# Antibody variants against acyl carrier protein

Target, acyl carrier protein: MSAMYEKLVDILGNHFAVDRGTITPEATFEDLKMDSLFLVEFLLVIQSEFDVKLEDDAATLTDTIGHVAHLLEDRTKATAQ

Starting antibody Fv, numbered sequentially along each chain: VH: QVQLVQSGAEVQKPGASVKVSCKASGYTFTDRLINWVRQATGQGLEWMGWMLPEEGKTGYAQKFQGRVTLTRNTSISTAYMELTSLRSEDTAVYYCATGGELYTPGFIVLDYWGQGTLVTVSS VL: DIQLTQSPSSLSASVGDSVTITCRASQGIYKLLAWYQQRPGKVPEVLIYAASTLQSGVPSRFSGSGSGTDFTLTISSLQPEDVATYYCQKYSLVPSTFGQGTRLEIK

Computed backbone of the complex, before any changes:
Amino acid sequence: MSAMYEKLVDILGNHFAVDRGTITPEATFEDLKMDSLFLVEFLLVIQSEFDVKLEDDAATLTDTIGHVAHLLEDRTKATAQ
Amino acid sequence: QVQLVQSGAEVQKPGASVKVSCKASGYTFTDRLINWVRQATGQGLEWMGWMLPEEGKTGYAQKFQGRVTLTRNTSISTAYMELTSLRSEDTAVYYCATGGELYTPGFIVLDYWGQGTLVTVSS
Amino acid sequence: DIQLTQSPSSLSASVGDSVTITCRASQGIYKLLAWYQQRPGKVPEVLIYAASTLQSGVPSRFSGSGSGTDFTLTISSLQPEDVATYYCQKYSLVPSTFGQGTRLEIK
């Protein structure tokens, strides 16, 4: 499990009260019972926490937690360059 | 410019209910959350809940769960807060407030406030 | 629910002073913290959001810092108009909450 993925699990569990036992890299936001409004808050939280800019449609409810972790890894790597 | 105008002061008896209105103008009503916050005289701010006008979805503070209901009528750009089973401790100024548009960093932050509605609960 | 504790509850300072108000969360809240100013008889106004981002139109003598559980609002070079109660807020859809407030007076 990547360090970024584990940070996302912490945010989902701590801030959004998602049951940590349901979180896997293959779980979608929809699988975690998040709706579009909560997903918007989640994306804003991670942009602020990791100092990255994401497009408004960077993730949807059918995207996985692992996908977003990978997206953030790419964006933090690109910013460091 | 964003403006929130609230209904006038209310006096109620313990056990009654009150419904405060908040009319929005200067923006598309369904594009921002409406939050409700109260403040007893000489006391701090207390967040009550949010309501999403497009769908009528709500989130409530645990303290008010079961007694507060947040609603809206989108055709007249108006939000409502109803508080039931009133007690003297519910005497406060009740504010509606909103932030930036959905999908912006400030959409939850309370940037614009109504003028407040004094609700007095006395026997 | 997360609790926010502000310190001090009240303070008195002179024009030109620098003051610091703290806000401590019972659990980590990342940078999801805003600071509000409520002048006597007025509605609250946001000063800072995302812990350190100054709201448009707010004087630069206001600054914020922190993340996680410990946050500060600093007012440098106090002005007479800074007499107010200051509140921190953890802002979220799940759920939001305010600190108890810090009353600032100018002596």
């Amino acid at each position: 499990m990547s360090a970024m993925y584990e940070k996302l699990v912490d945010i989902l569990g701590n801030h959004f009260a998602v049951d940590r036992g349901t979180i896997t890299p293959e779980a979608t936001f929809e699988d975690l019972k998040m709706d579009s409004l909560f997903l918007v808050e989640f994306l804003l939280v991670i942009q602020s926490e990791f100092d990255v800019k994401l497009e408004d449609d960077a993730a949807t409810l059918t995207d996985t937690i692992g996908h977003v972790a990978h997206l953030l890894e790419d964006r933090t790597k690109a910013t460091a360059q | 410019q964003v403006q929130l105008v609230q209904s006038g002061a209310e006096v109620q008896k313990p056990g009654a209910s009150v419904k405060v209105s908040c009319k929005a103008s200067g923006y598309t009503f369904t594009d921002r959350l409406i939050n409700w916050v109260r403040q007893a005289t000489g006391q701090g701010l207390e967040w009550m809940g949010w309501m999403l006008p497009e769908e009528g979805k709500t989130g409530y503070a645990q303290k008010f769960q079961g007694r507060v209901t947040l609603t809206r009528n989108t055709s007249i750009s108006t939000a409502y807060m109803e508080l039931t089973s009133l007690r003297s401790e519910d005497t406060a100024v009740y504010y509606c407030a909103t932030g930036g548009e959905l999908y912006t960093p400030g959409f939850i932050v309370l940037d614009y406030w109504g003028q407040g509605t004094l609700v007095t609960v006395s026997s | 629910d997360i609790q926010l504790t502000q310190s001090p509850s009240s303070l008195s300072a002179s024009v030109g002073d620098s003051v610091t108000i703290t806000c401590r969360a019972s659990q980590g809240i990342y940078k999801l913290l805003a600071w509000y100013q409520q002048r006597p008889g007025k509605v609250p106004e946001v000063l800072i959001y995302a812990a350190s981002t100054l709201q448009s139109g707010v004087p630069s003598r206001f600054s914020g810092s922190g993340s996680g559980t410990d946050f500060t609002l600093t007012i440098s070079s106090l002005q007479p108009e800074d007499v107010a109660t200051y509140y921190c807020q953890k802002y979220s859809l799940v759920p939001s909450t305010f600190g108890q407030g810090t009353r600032l007076e100018i002596k």

All structures and binding changes described here are computed predictions, not measurements.

## The CDR3 loops

Q: What is the expected binding outcome of light-chain Ser92 to Val?

A: Probably greatly diminished binding, so the starting design remains the parent. Ser92 hydrogen-bonds to target His15 and Glu41, whereas the variant cannot be placed reliably on the target. Valine lacks the hydroxyl and adds a branch, either of which may suit this polar spot poorly.

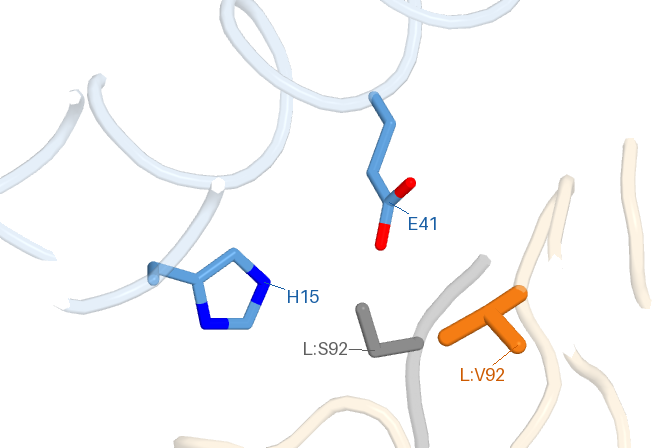
Light-chain Ser92 to Val beside target His15 and Glu41, with the old side chain gray, the new one orange and target residues blue. In every panel, a dashed line is a polar contact in that particular model; some don't hold up in repeat predictions, and the text doesn't count them.

Q: What is the expected affinity change for heavy-chain Tyr103 to Lys together with Asp111 to Ile?

A: A predicted increase, making this variant the parent. Lys103 rests against target Val40 as tyrosine did, and position 111 has no steady contact before or after. Heavy-chain Pro105 and Phe107 loosen from target Leu44 and Leu37, respectively. The contacts do not explain the gain, though both substitutions make the antibody more positive, which may suit this acidic target.

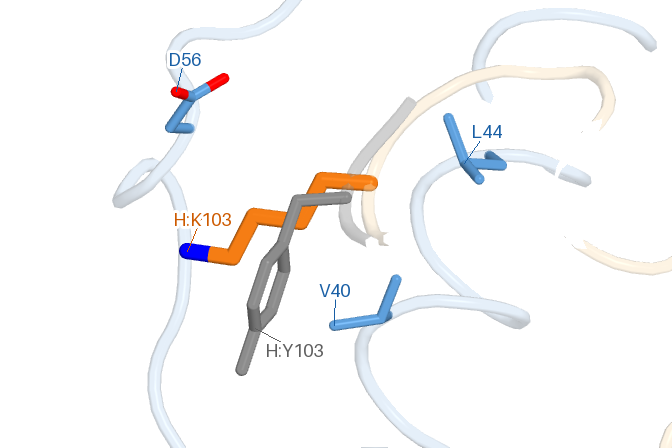
Heavy-chain Tyr103 to Lys, with target Val40, Leu44 and Asp56.

Q: Is combining light-chain Ser92 to Thr, Leu93 to Phe and Val94 to Leu likely to hurt the interaction?

A: Yes, it likely hurts it badly, and the parent stays. Thr92 hydrogen-bonds to target Glu41 but no longer to His15. Phe93 still touches target Leu37, Phe38 and Glu41 but loses the backbone hydrogen bond to Glu41, while Leu94 stays against Phe38. Heavy-chain Phe107 and Ile108 also leave target Glu41, and light-chain Leu32 leaves His15. Together, the larger side chains may crowd the loop.

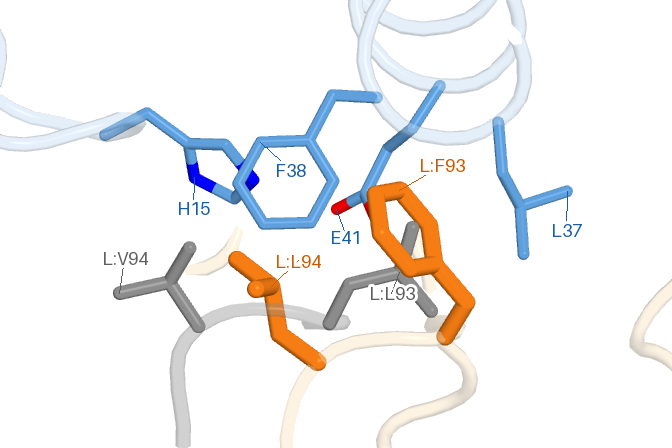
Light-chain Leu93 to Phe and Val94 to Leu, with target His15, Leu37, Phe38 and Glu41.

## Around target Leu37 and Glu41

Q: What is the expected binding outcome of heavy-chain Leu52 to Pro with light-chain Leu93 to Asn?

A: Probably much weaker binding, so neither is kept. In the parent, Leu52 grazes target Leu37, and Leu93 lies against target Leu37, Phe38 and Glu41. The variant has no dependable binding mode. Asparagine may cover that largely hydrophobic patch poorly, or proline may distort CDR-H2.

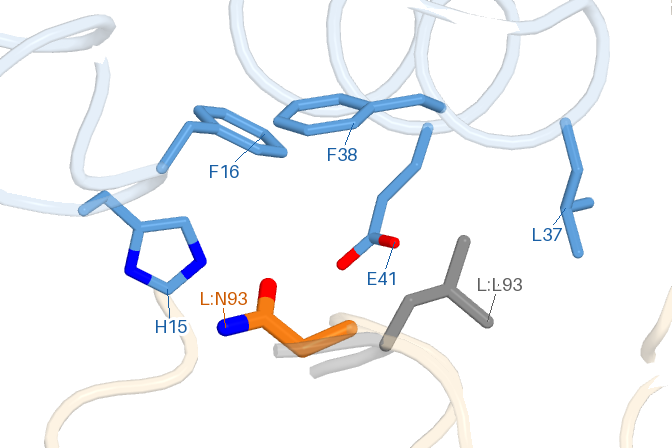
Light-chain Leu93 to Asn, with target His15, Phe16, Leu37, Phe38 and Glu41.

Q: What affinity change is expected from heavy-chain Ile108 to Lys with light-chain Leu32 to Gln?

A: A large predicted decrease, leaving the parent in place. Lys108 keeps isoleucine's contact with target Glu41 and adds a salt bridge to it. Gln32 retains target Val45 but loses His15, and light-chain Ser92 loses its hydrogen bond to that histidine. The salt bridge may not repay the cost of putting polar groups where hydrophobic ones were.

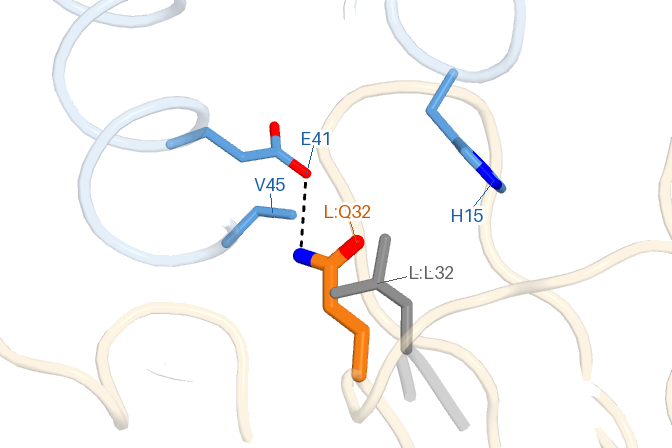
Light-chain Leu32 to Gln, with target His15, Glu41 and Val45.

Q: Is heavy-chain Leu102 to Ile likely to hurt the interaction?

A: No, it should help, and this variant becomes the parent. Leucine only brushes target Leu37, while isoleucine brushes Val40 as well. Such light contact explains little, but the shifted branch may fit this hydrophobic edge better or steady CDR-H3.

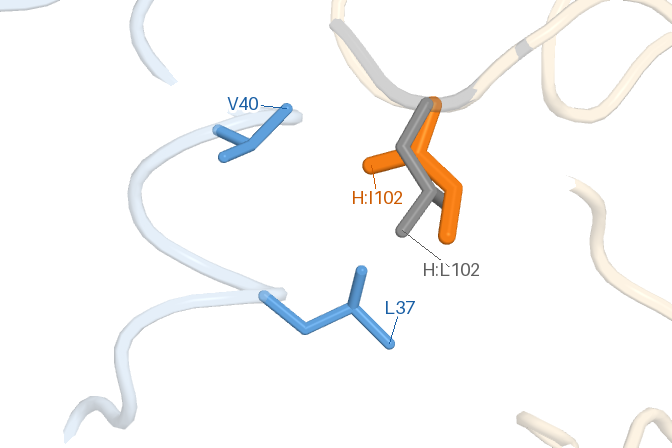
Heavy-chain Leu102 to Ile, with target Leu37 and Val40.

## CDR-H3 and the light-chain loops

Q: What is the expected binding outcome of heavy-chain Phe107 to Ile with light-chain Tyr30 to Leu and Leu93 to Asn?

A: Probably sharply diminished binding, so the parent stands. Phe107 covers target Val40, Glu41 and Leu44. Tyr30 meets target Ile11 and Glu49 and hydrogen-bonds to Asn14, while Leu93 lies against target Leu37, Phe38 and Glu41. With all three replaced, the model finds no convincing complex, and no substitution can be singled out.

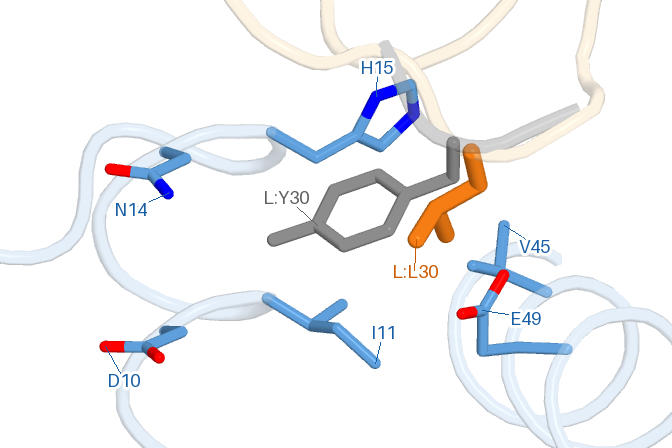
Light-chain Tyr30 to Leu, overlaid on the parent's pose, with target Asp10, Ile11, Asn14, His15, Val45 and Glu49.

Q: What affinity change is expected from heavy-chain Ile102 to Val and Pro105 to Leu with light-chain Leu93 to Glu?

A: A steep predicted decrease, and none is carried forward. Ile102 and Pro105 only skim the target in the parent, whereas Leu93 is firmly engaged. The variant's placement is uncertain. A carboxylate beside target Glu41 and hydrophobic Leu37 and Phe38 is a plausible cause, although the heavy-chain substitutions could also reshape CDR-H3.

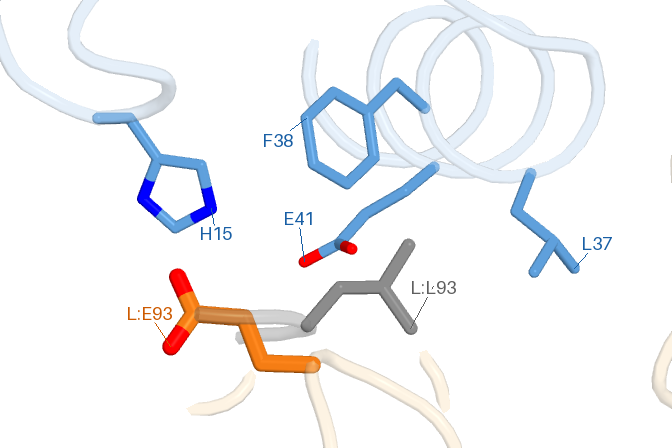
Light-chain Leu93 to Glu, with target His15, Leu37, Phe38 and Glu41.

Q: Is heavy-chain Ile108 to Leu with light-chain Leu32 to Val and Pro95 to Gly likely to hurt the interaction?

A: No, it should help, and all three enter the parent. Leu108 stays against target Glu41, Val32 keeps target His15 but gives up Val45, and position 95 has no steady contact either way. Light-chain Tyr30 now nestles against target Asn14 and light-chain Val94 reaches Phe16, while heavy-chain Trp50 leaves target Phe38. Glycine's flexibility may let CDR-L3 settle differently, but its contribution is not isolated.

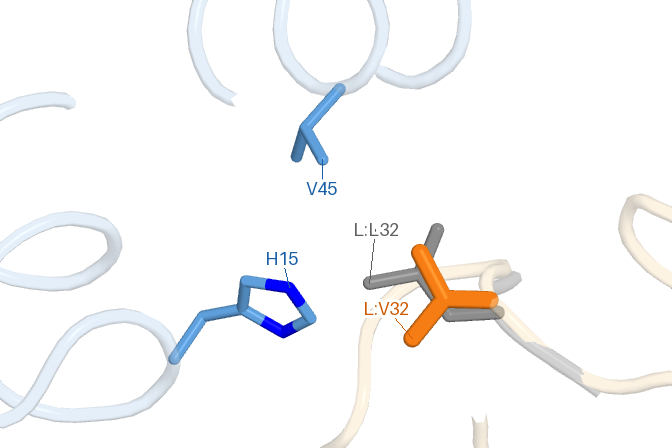
Light-chain Leu32 to Val, with target His15 and Val45.

## Around target His15 and Leu37

Q: What is the expected binding outcome of heavy-chain Trp50 to His with light-chain Ser92 to Asn?

A: Probably far weaker binding, so the parent is unchanged. Ser92 now simply rests against target His15. Asn92 adds hydrogen bonds to that residue's side chain and backbone, and light-chain Val94 regains target Phe38. His50, however, loses tryptophan's contact with target Leu37. The lost hydrophobic cover, or extra bulk at 92, may outweigh the new bonds.

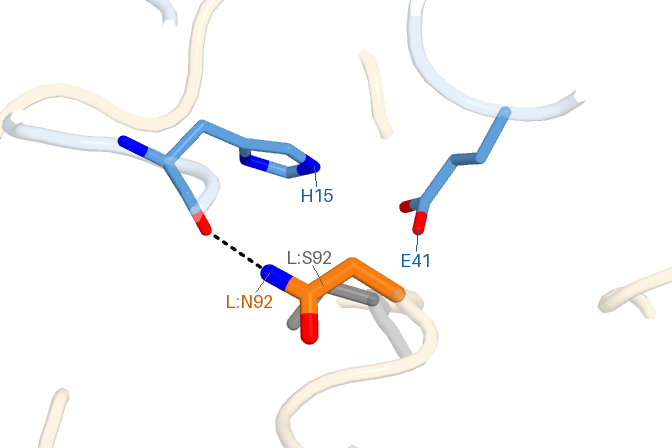
Light-chain Ser92 to Asn, with target His15 and Glu41.

Q: What is the expected affinity change for light-chain Val32 to Ile?

A: None to speak of is predicted, and valine stays. Isoleucine keeps the contact with target His15 and also reaches Val45, which suggests that touching Val45 adds little.

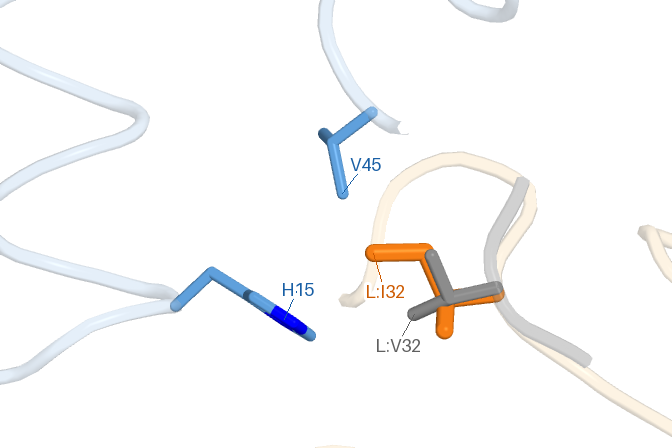
Light-chain Val32 to Ile, with target His15 and Val45.

Q: Is heavy-chain Leu33 to Asn likely to hurt the interaction?

A: Yes, it likely does, and leucine is retained. Leu33 lightly touches target Leu37, whereas asparagine makes no steady contact, though heavy-chain Phe107 picks up that same leucine. Even a marginal hydrophobic neighbor may help shield it from water.

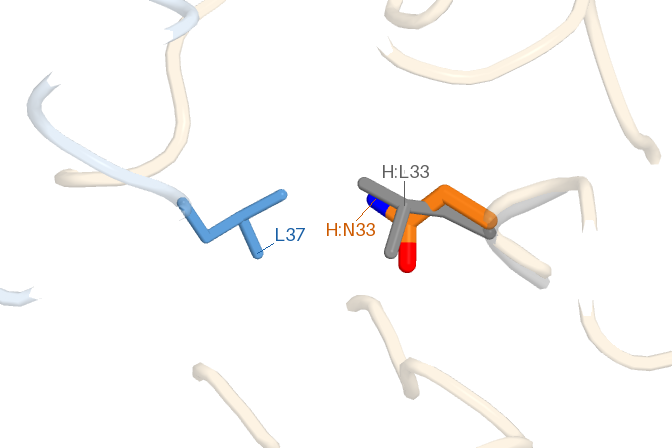
Heavy-chain Leu33 to Asn, with target Leu37.

Q: What is the expected binding outcome of heavy-chain Trp50 to Leu, Ile102 to Arg and Leu108 to Phe?

A: Probably greatly diminished binding, so the parent holds. Phe108 spreads from target Glu41 onto Leu37, Val40 and Leu44, but Leu50 and Arg102 lose steady contact with the target. Heavy-chain Phe107 trades target Glu41 for Leu37, and heavy-chain Pro105 leaves Leu44. Light-chain Ser92 swaps target His15 for a hydrogen bond to Glu41, and light-chain Val94 gains Phe38. The new ring may displace its neighbors, or the losses at 50 and 102 may dominate.

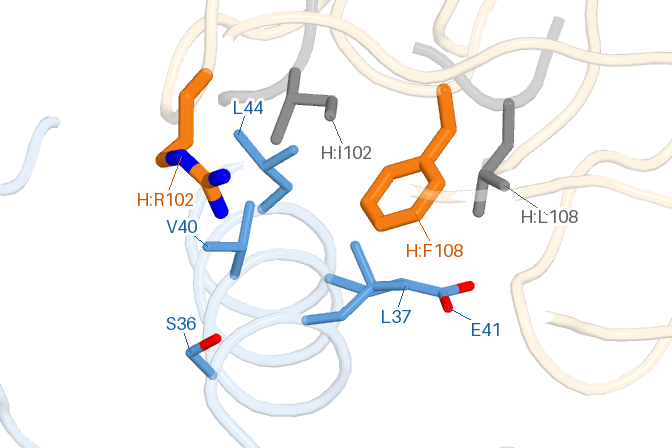
Heavy-chain Leu108 to Phe and Ile102 to Arg, with target Ser36, Leu37, Val40, Glu41 and Leu44.

## CDR-L3 and its neighbors

Q: What is the expected affinity change for light-chain Ser92 to Ile?

A: A large predicted decrease, so serine stays. Both residues lie against target His15, so the contacts do not explain it. Every replacement tried here is larger than serine and appears in a much poorer variant, suggesting that space is tight.

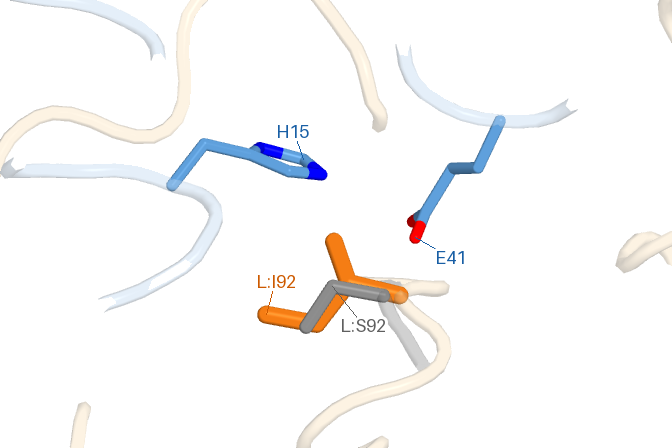
Light-chain Ser92 to Ile, with target His15 and Glu41.

Q: Is light-chain Tyr30 to Trp with Leu93 to Val likely to hurt the interaction?

A: Yes, probably severely, and neither is kept. Trp30 covers target Asp10, Ile11, Asn14, His15 and Glu49, but lacks tyrosine's hydrogen bonds to Asn14 and the Asp10 backbone. Val93 preserves leucine's contacts. Light-chain Ser92 shifts from packing to hydrogen bonding with target His15 and Glu41, and heavy-chain Phe107 gains target Leu37. The missing tyrosine hydroxyl may matter, as may valine's shorter reach.

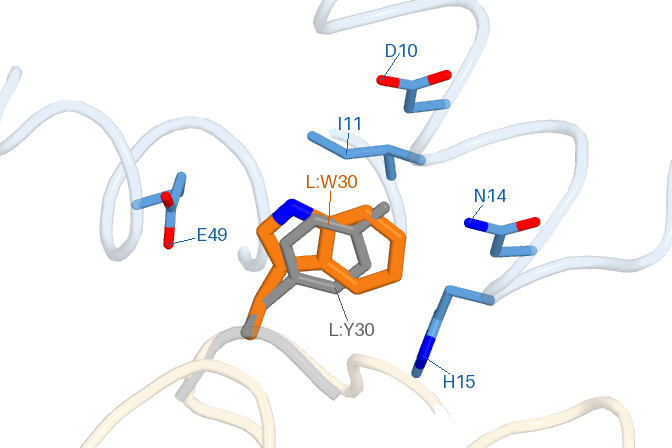
Light-chain Tyr30 to Trp, with target Asp10, Ile11, Asn14, His15 and Glu49.

Q: What is the expected binding outcome of heavy-chain Phe107 to Asn with light-chain Leu93 to Val?

A: Probably much weaker binding, and the parent remains. Val93 again keeps leucine's contacts, but Asn107 only grazes target Val40 and Leu44 and leaves Glu41. Heavy-chain Lys103 and Leu108 lose target Val40 and Glu41, respectively, and light-chain Tyr30 loses its bond to Asn14. Light-chain Ser92 and Val94 gain target Glu41 and Phe38. The ring at 107 may anchor CDR-H3, though Val93 could share the blame.

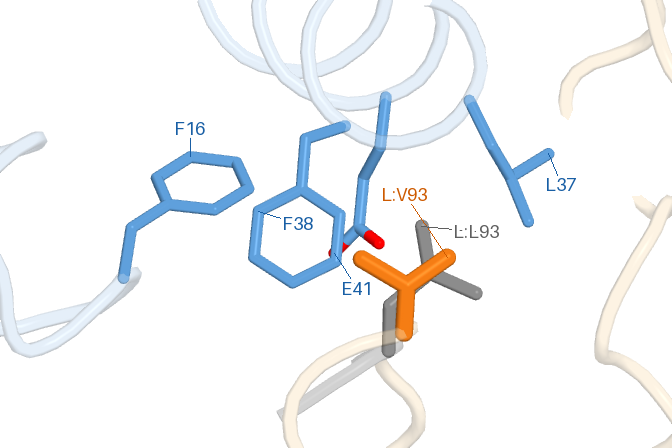
Light-chain Leu93 to Val, with target Phe16, Leu37, Phe38 and Glu41.

## What the target wants

The best design carries heavy-chain Ile102, Lys103, Leu108 and Ile111 with light-chain Val32 and Gly95. It is predicted to bind far better than the starting design, with a confidently modelled interface.

Final sequence: VH: QVQLVQSGAEVQKPGASVKVSCKASGYTFTDRLINWVRQATGQGLEWMGWMLPEEGKTGYAQKFQGRVTLTRNTSISTAYMELTSLRSEDTAVYYCATGGEIKTPGFLVLIYWGQGTLVTVSS VL: DIQLTQSPSSLSASVGDSVTITCRASQGIYKVLAWYQQRPGKVPEVLIYAASTLQSGVPSRFSGSGSGTDFTLTISSLQPEDVATYYCQKYSLVGSTFGQGTRLEIK

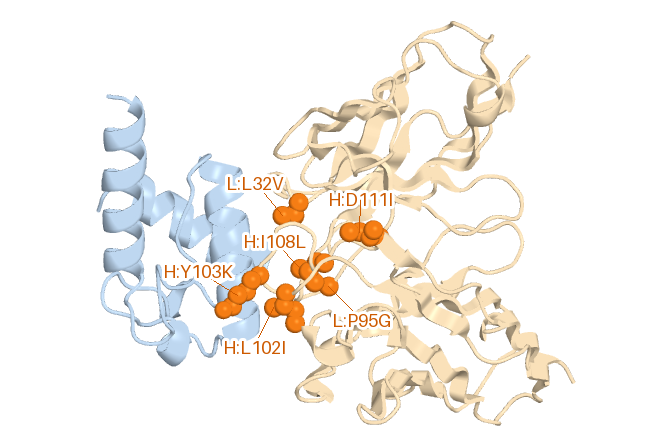
The final complex, with the target pale blue, the antibody pale orange and side chains that differ from the start as orange spheres.

The predictions favor hydrophobic cover along the target helix running from Leu37 to Leu44. Heavy-chain Trp50 and Phe107 supply aromatic rings, while heavy-chain Leu33, Ile102, Pro105 and Leu108 and light-chain Leu93 supply aliphatic surfaces. Leu93 also bonds to target Glu41 through its backbone. Positive charge sits at heavy-chain Lys57, paired with target Asp35, and Lys103, beside target Val40 and Asp56.

Around target His15, the predictions favor light-chain tyrosine at 30 for packing and hydrogen bonding, valine or isoleucine at 32, and small serine at 92, with Val94 against nearby target Phe16.

They disfavor enlarging light-chain Ser92, most directly with valine or isoleucine, and placing asparagine at heavy-chain 33. Replacing heavy-chain Trp50 or Phe107, or light-chain Tyr30 or Leu93, also looks risky, though each is tested only in combination. An added salt bridge or hydrogen bond does not make up for the accompanying losses in these variants.